A nanobody against bacterial translation initiation factor IF-1

A site that mixes exposed hydrocarbon with positive charge poses a double problem. A binder has to cover the nonpolar side chains, yet compensate any polar group that it deprives of water. The site on IF-1, a small bacterial translation initiation factor, was of this kind: its strands displayed leucine, phenylalanine and histidine beside lysine and arginine, with loops and an arginine-bearing helix adjoining them.

The target sequence was: MSKEDSIEVTGTVVEKFPSGLFSVQLDQERTVLAHLAGKLRRNRIRVLAGDRVTIEMSPYDLTKGRITYRHK

The starting nanobody (VHH) was: QVQLVESGGGLVQPGGSLRLSCAASGFTFSNPDDNWVRQPPGKGLEWVSGISGPNGKITYADSVEGRFTIIRDNDKKMVYLQMTSLKTEDTAVYYCARYSTISDPPDEYHEGQGTQVTVSS

Here is the predicted structure of the unmutated complex.
């Protein structure tokens, strides 16, 4: 999947699971499962509940996403 | 080259049991994070259980705690989900998912094709 095919959305982390996944709320009714992009993890960027994040999603699979940026 | 393959799904009555298997191959890693996630009909993905990489910490979603057990066997390269006291709400496609902190190429997240679990009387 190339970058040109992806969608970027902003969401709020609801829960961090110890096993590398996150629940992220996109709007009032929708949450998605997401994992950290490898570059964030390699750079020791911590993502916690309450953080605002940018999620990269495939338009062909809107059930999961990849966290690429932590705001503030 | 890397692959996760789920198996063991099926049709079962409420109160029944199933054991799901996830065979991992081609990974050149130590201490991955392993997860079971599920997708109920018409819904998004729901996290079920996980084993944290190096320390092996096991966690469960509240909805399955006490009924499901996640097991990892590194010698056999298998991850299992033992499910008991199944409910109709547990009906879903179940996926094993693996997150590796060391990926080469840089594809950090993998999941299999899924296995269908149907709980119905």
């Amino acid at each position: 999947m190339s970058k040109e095919d992806s969608i970027e959305v902003t969401g709020t982390v609801v829960e961090k699971f110890p096993s590398g996944l996150f629940s992220v709320q996109l709007d009032q009714e929708r949450t998605v499962l997401a994992h950290l992009a490898g570059k964030l993890r390699r750079n020791r960027i911590r993502v916690l509940a309450g953080d605002r994040v940018t999620i990269e999603m495939s338009p062909y699979d809107l059930t999961k996403g990849r966290i690429t940026y932590r705001h503030k | 080259q890397v692959q996760l393959v789920e198996s063991g799904g099926g049709l079962v009555q409420p109160g029944g049991s199933l054991r799901l298997s996830c065979a991992a191959s081609g990974f050149t890693f130590s201490n991955p994070d392993d997860n079971w996630v599920r997708q109920p009909p018409g819904k998004g993905l729901e996290w079920v259980s996980g084993i944290s990489g190096p320390n092996g910490k096991i966690t469960y979603a509240d909805s399955v705690e006490g009924r499901f057990t996640i097991i990892r066997d590194n010698d056999k390269k298998m991850v299992y989900l033992q499910m008991t006291s199944l409910k109709t709400e547990d009906t879903a496609v179940y996926y094993c998912a693996r997150y590796s902190t060391i990926s080469d190429p840089p594809d950090e997240y993998h999941e299999g094709q899924g296995t269908q679990v149907t709980v119905s009387s």

All structures and effects on binding described here were computed, not measured. Residues are numbered sequentially along each chain, not by an antibody scheme. Each step made one change in the nanobody and was compared with the parent, the best design up to that point.

The first step changed Glu108 to His, and predicted affinity fell. The glutamate had rested against target Ala37 and Gly38, hydrogen bonding to the backbone of Gly38. The histidine variant could not be placed reliably. A carboxylate is a good partner for an exposed backbone NH, and a shorter, mostly neutral imidazole was probably a poor substitute.

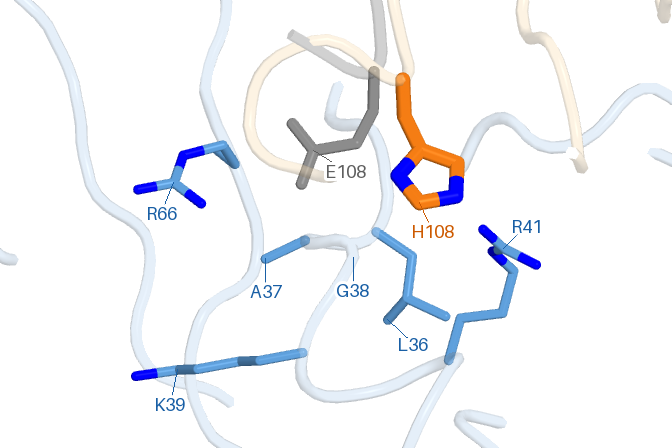
Glu108 to His, with the old side chain in gray, the new one in orange and target residues, including Ala37, Gly38 and Arg66, in blue. Each close-up shows one of several predicted models, with close polar atoms joined by dashes; the text counts only contacts that most of the models share.

With Gly50 changed to Gln, the nanobody was predicted to bind far worse. The glycine had only grazed target Ser19, and no dependable binding geometry emerged for the variant. Where even glycine reaches the target, there may be no room for a side chain.

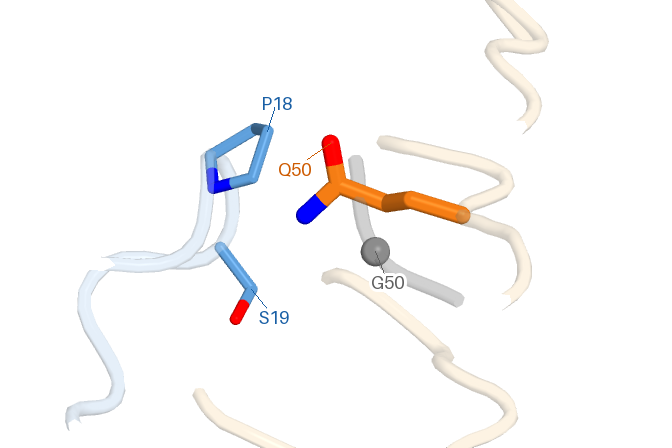
Gly50 to Gln, beside target Pro18 and Ser19.

Changing Ser52 to Gly left predicted affinity about the same, and the parent was kept. Both residues made only glancing contact with target Pro18 and Ser19, which suggested that the serine hydroxyl contributed little.

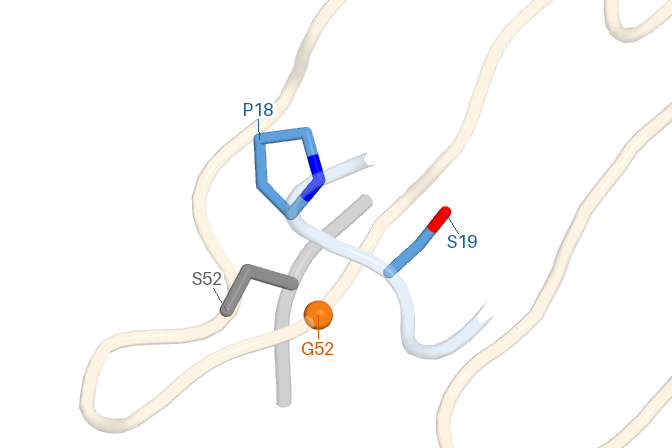
Ser52 to Gly, beside target Pro18 and Ser19.

The Thr59 to Val variant underperformed in silico. Threonine had lain against target Pro18, whereas the placement of valine was uncertain. The two side chains have nearly the same shape, so the result pointed to a role for the hydroxyl, although it had shown no hydrogen bond to the target.

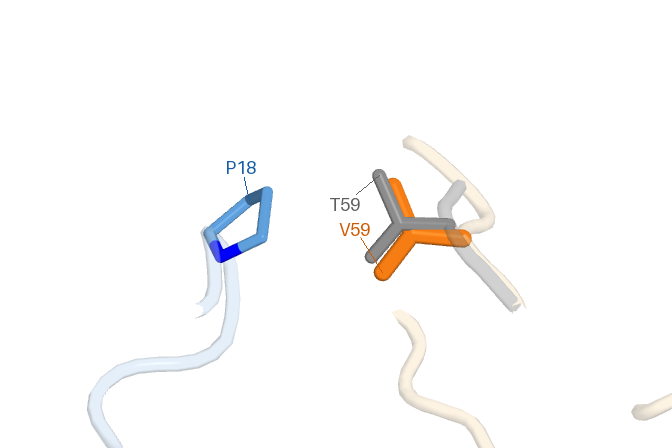
Thr59 to Val, with target Pro18.

Thr59 to Asp lowered predicted affinity as well. Aspartate kept the contact with target Pro18, and new hydrogen bonds ran from binder Trp47 to target Ser19 and from binder Ser52 to the Pro18 backbone. These contacts did not explain the loss. Threonine, with both a methyl and a hydroxyl, may have suited this position better than a wholly nonpolar or a charged group.

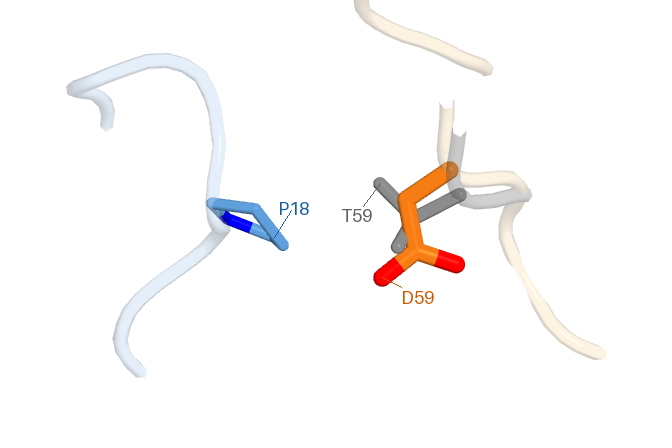
Thr59 to Asp, with target Pro18.

When Ser52 was changed to Trp, predicted affinity fell sharply. Serine had just brushed target Pro18 and Ser19, and the tryptophan variant gave no trustworthy model of the complex. Since glycine had been tolerated, the likely cause was the bulk of an indole next to this target loop.

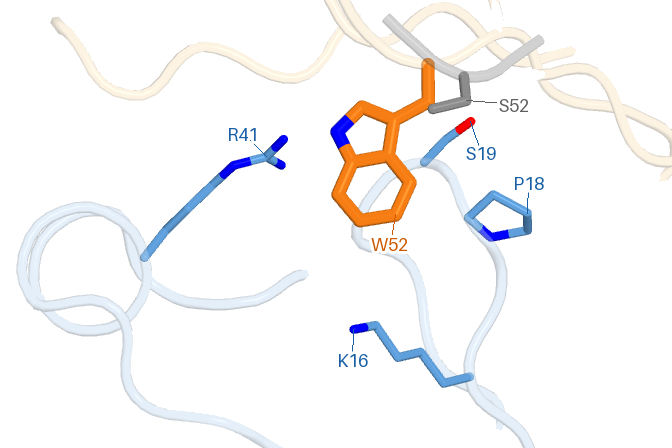
Ser52 to Trp, with target Lys16, Pro18, Ser19 and Arg41.

Tyr109 to Val gave a design predicted to bind much worse. The tyrosine had covered target Leu21 and His35, offering a broad face well suited to a nonpolar side chain and a neighboring ring. The variant's contacts were unresolved, but valine was probably too small to span that surface.

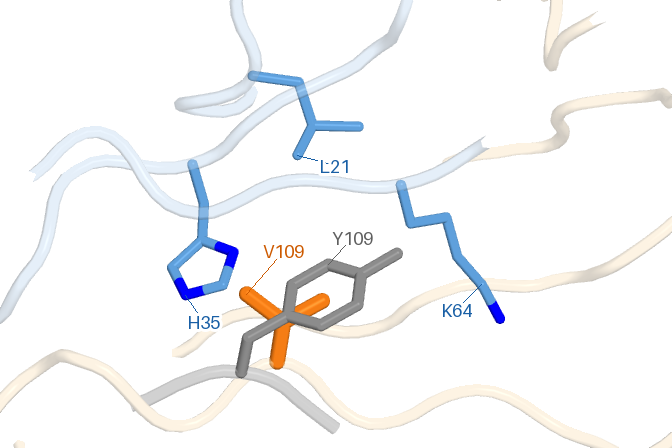
Tyr109 to Val, with target Leu21, His35 and Lys64.

The next step, Asp33 to Trp, reduced predicted affinity. Aspartate had sat against target Ser19 and formed a salt bridge with target Arg41. Tryptophan could not be located with confidence, but a neutral ring cannot preserve an ion pair. Either the missing charge or the added bulk could have been responsible.

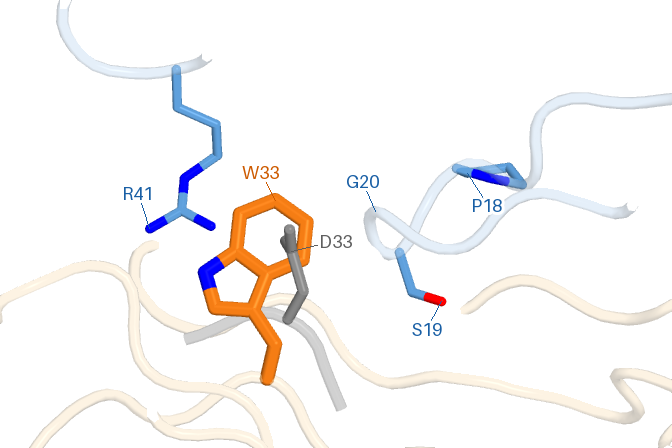
Asp33 to Trp, with target Pro18, Ser19, Gly20 and Arg41.

After Asn35 was changed to Thr, the nanobody was predicted to bind worse. Asparagine had hydrogen bonded to the backbone and side chain of target Ser19 while touching target Leu21. The variant's binding mode was uncertain. Threonine is polar too, but it probably lacked the reach and the separate donor and acceptor atoms of the amide.

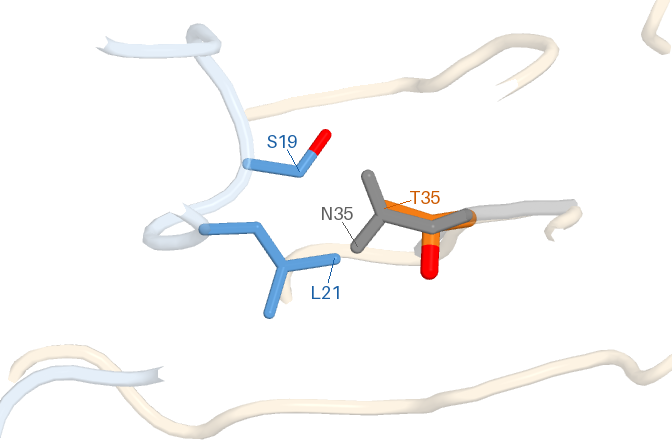
Asn35 to Thr, with target Ser19 and Leu21.

Tyr109 to Ile underperformed the parent by a wide margin in silico. No reliable arrangement replaced the ring's contacts with target Leu21 and His35. Isoleucine is larger than valine and strongly hydrophobic, so nonpolar character alone appeared insufficient here.

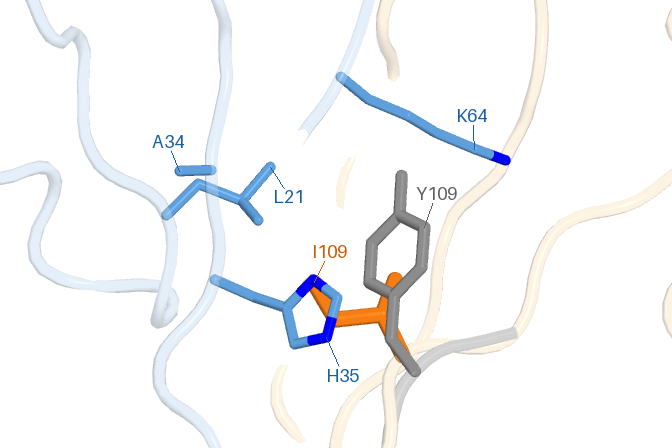
Tyr109 to Ile, with the variant laid onto the parent's pose near target Leu21, His35 and Lys64.

Changing Tyr99 to Trp brought predicted affinity down. Tyrosine had fitted against target His35 and Arg41 and hydrogen bonded to the backbone of target Leu36. The model left the tryptophan's position in doubt, but its wider ring system may have been hard to accommodate among these residues.

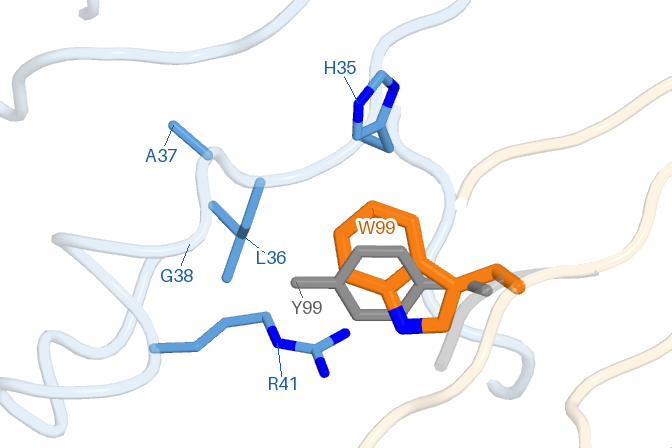
Tyr99 to Trp, among target residues including His35, Leu36 and Arg41.

With Tyr109 changed to Arg, predicted affinity dropped steeply. The tyrosine's contacts with target Leu21 and His35 again gave way to an ill-defined complex. A positive charge near target Lys64 may have been unfavorable, but the simplest reading of valine, isoleucine and arginine together was that this position needed an aromatic ring.

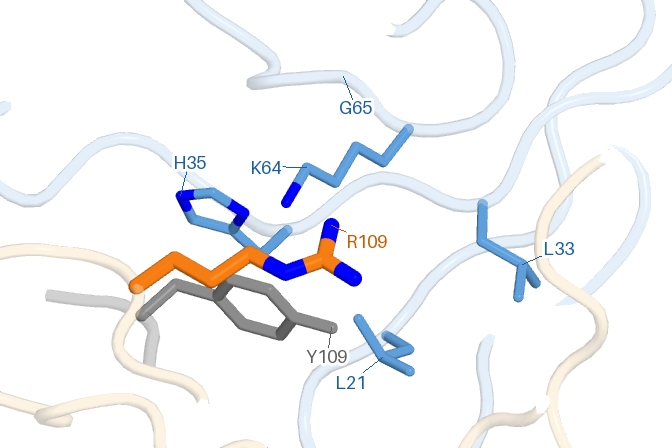
Tyr109 to Arg, among target residues including Leu21, His35 and Lys64.

With Pro54 changed to Asp, predicted affinity rose, and this variant became the parent. Neither residue made a persistent contact with the target, so the interface offered no direct explanation. Removing proline may have relaxed the binder loop, or the negative charge may have complemented the basic site from a distance.

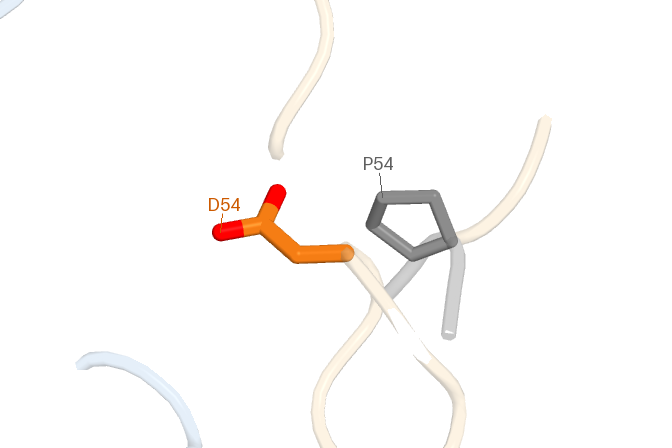
Pro54 to Asp, with no target residue near enough to be drawn.

The Asn35 to Val variant was predicted to bind far worse than the new parent. Its placement was unreliable, but a valine side chain could not have reproduced the hydrogen bonds to target Ser19, even if it still reached target Leu21. The milder loss with threonine, though on the earlier parent, was consistent with a need for polarity here.

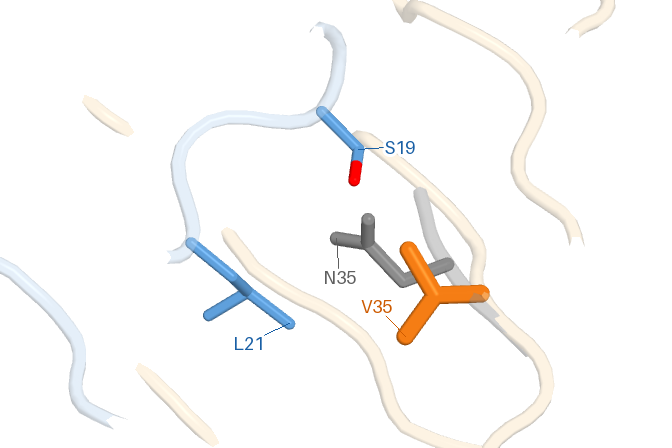
Asn35 to Val, with target Ser19 and Leu21.

Ser100 to Tyr made no appreciable difference to predicted affinity and was not carried forward. Neither side chain engaged the target steadily. This position probably faced away from the interface, where extra bulk mattered little.

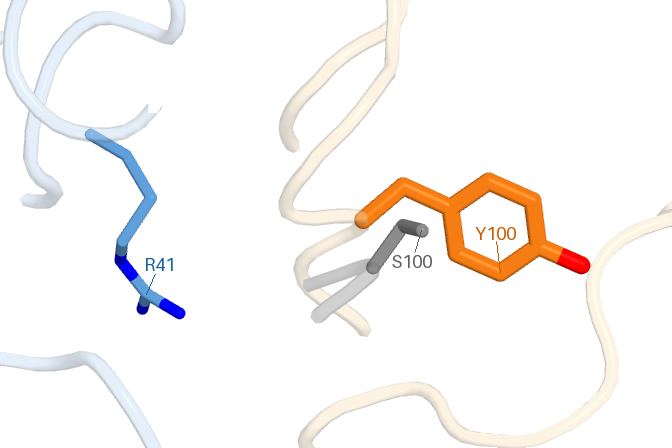
Ser100 to Tyr, with target Arg41.

The Pro106 to Gly variant outperformed the parent in silico and replaced it. Proline had made no lasting target contact, while glycine came lightly against target Arg66. Elsewhere, binder Trp47 lost its contact with target Leu33. These shifts hardly accounted for the gain, although a more flexible backbone may have let the long binding loop settle more comfortably.

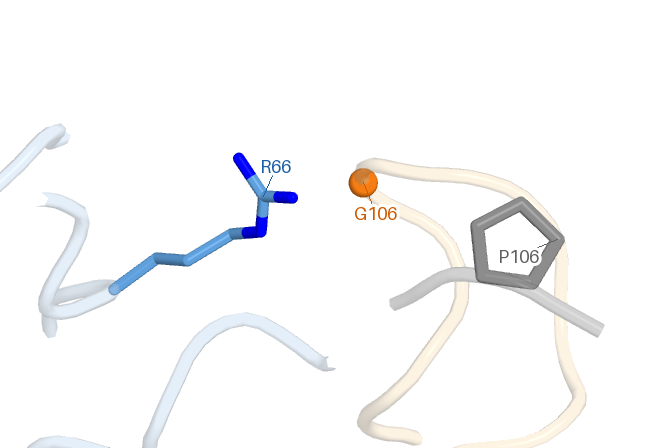
Pro106 to Gly, with the old binder laid onto the new pose near target Arg66.

When Tyr99 was changed to Ala, predicted affinity held roughly level, and the parent was retained. In that parent, tyrosine touched target His35, Leu36 and Arg41 and hydrogen bonded to the Leu36 backbone, whereas alanine touched only target Gly20. The backbone of binder Thr101 lost a hydrogen bond to target Arg42, and binder Ser103 gained a contact with that arginine. Either the new contacts compensated, or the tyrosine had been worth less than its many interactions implied.

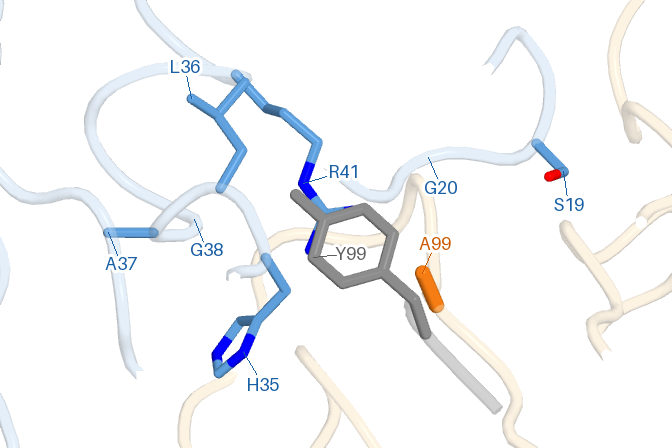
Tyr99 to Ala, among target residues including Gly20, His35, Leu36 and Arg41.

Tyr99 to Ile gave a design predicted to bind better, and the change was kept. Isoleucine gave up the tyrosine's interactions with target Leu36 and Arg41, stayed against His35, and added contacts with target Gly20 and Leu21. Binder Trp47 regained target Leu33, while binder Thr101 lost its contact with target Arg41 and its backbone hydrogen bond to Arg42. Taken with tryptophan and alanine, this suggested that a compact nonpolar fit mattered more here than sheer size or a hydrogen bond.

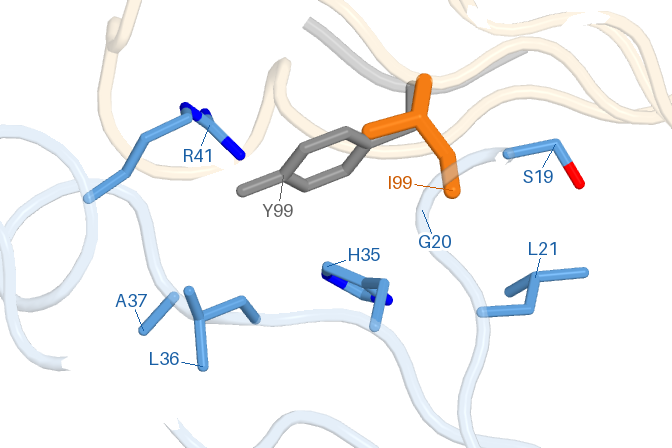
Tyr99 to Ile, among target residues including Gly20, Leu21, His35 and Arg41.

The best design of the series combined Pro54 to Asp, Pro106 to Gly and Tyr99 to Ile, and was predicted to bind far better than the starting nanobody. Its interface was modelled with confidence.

Its sequence was: QVQLVESGGGLVQPGGSLRLSCAASGFTFSNPDDNWVRQPPGKGLEWVSGISGDNGKITYADSVEGRFTIIRDNDKKMVYLQMTSLKTEDTAVYYCARISTISDPGDEYHEGQGTQVTVSS

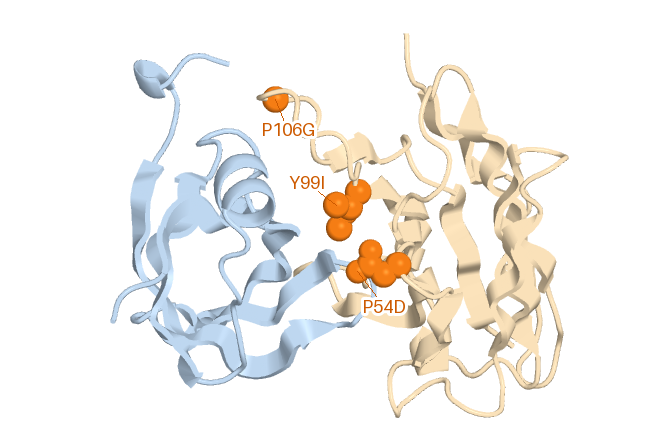
The whole final complex, with the target in pale blue, the binder in pale orange and the side chains that differ from the start as orange spheres.

Overall, the predictions favored a binder that covered target Leu21 and His35 with an aromatic ring at position 109 and a medium-sized aliphatic side chain at 99. These positions were not interchangeable: isoleucine raised predicted affinity at 99 but, like valine and arginine, greatly lowered it at 109. Binder Val37, Leu45 and Trp47 extended the nonpolar cover over target Leu33, with Trp47 also reaching Phe17, although none of these binder positions was varied.

At the target's Pro18 and Ser19 loop, the predictions favored a close, polar fit, with the binder supplying an asparagine amide at 35, threonine at 59, glycine at 50 and a small residue at 52. Acidic binder residues suited the basic surroundings. In the final model, Glu108 hydrogen bonded to target His35 and the Gly38 backbone and paired with target Arg66, while the untested Glu111 paired with target Lys64 despite lying near target Asp61. Aspartate was preferred to tryptophan at binder position 33, though its salt bridge was absent from the final model.

Away from the main contacts, the predictions favored aspartate at binder position 54 and glycine at 106 over proline, for reasons that remained uncertain. They disfavored tryptophan at 99 and histidine at 108, and weighed most heavily against bulk at 50 or 52, a nonpolar side chain at 35, and loss of the ring at 109.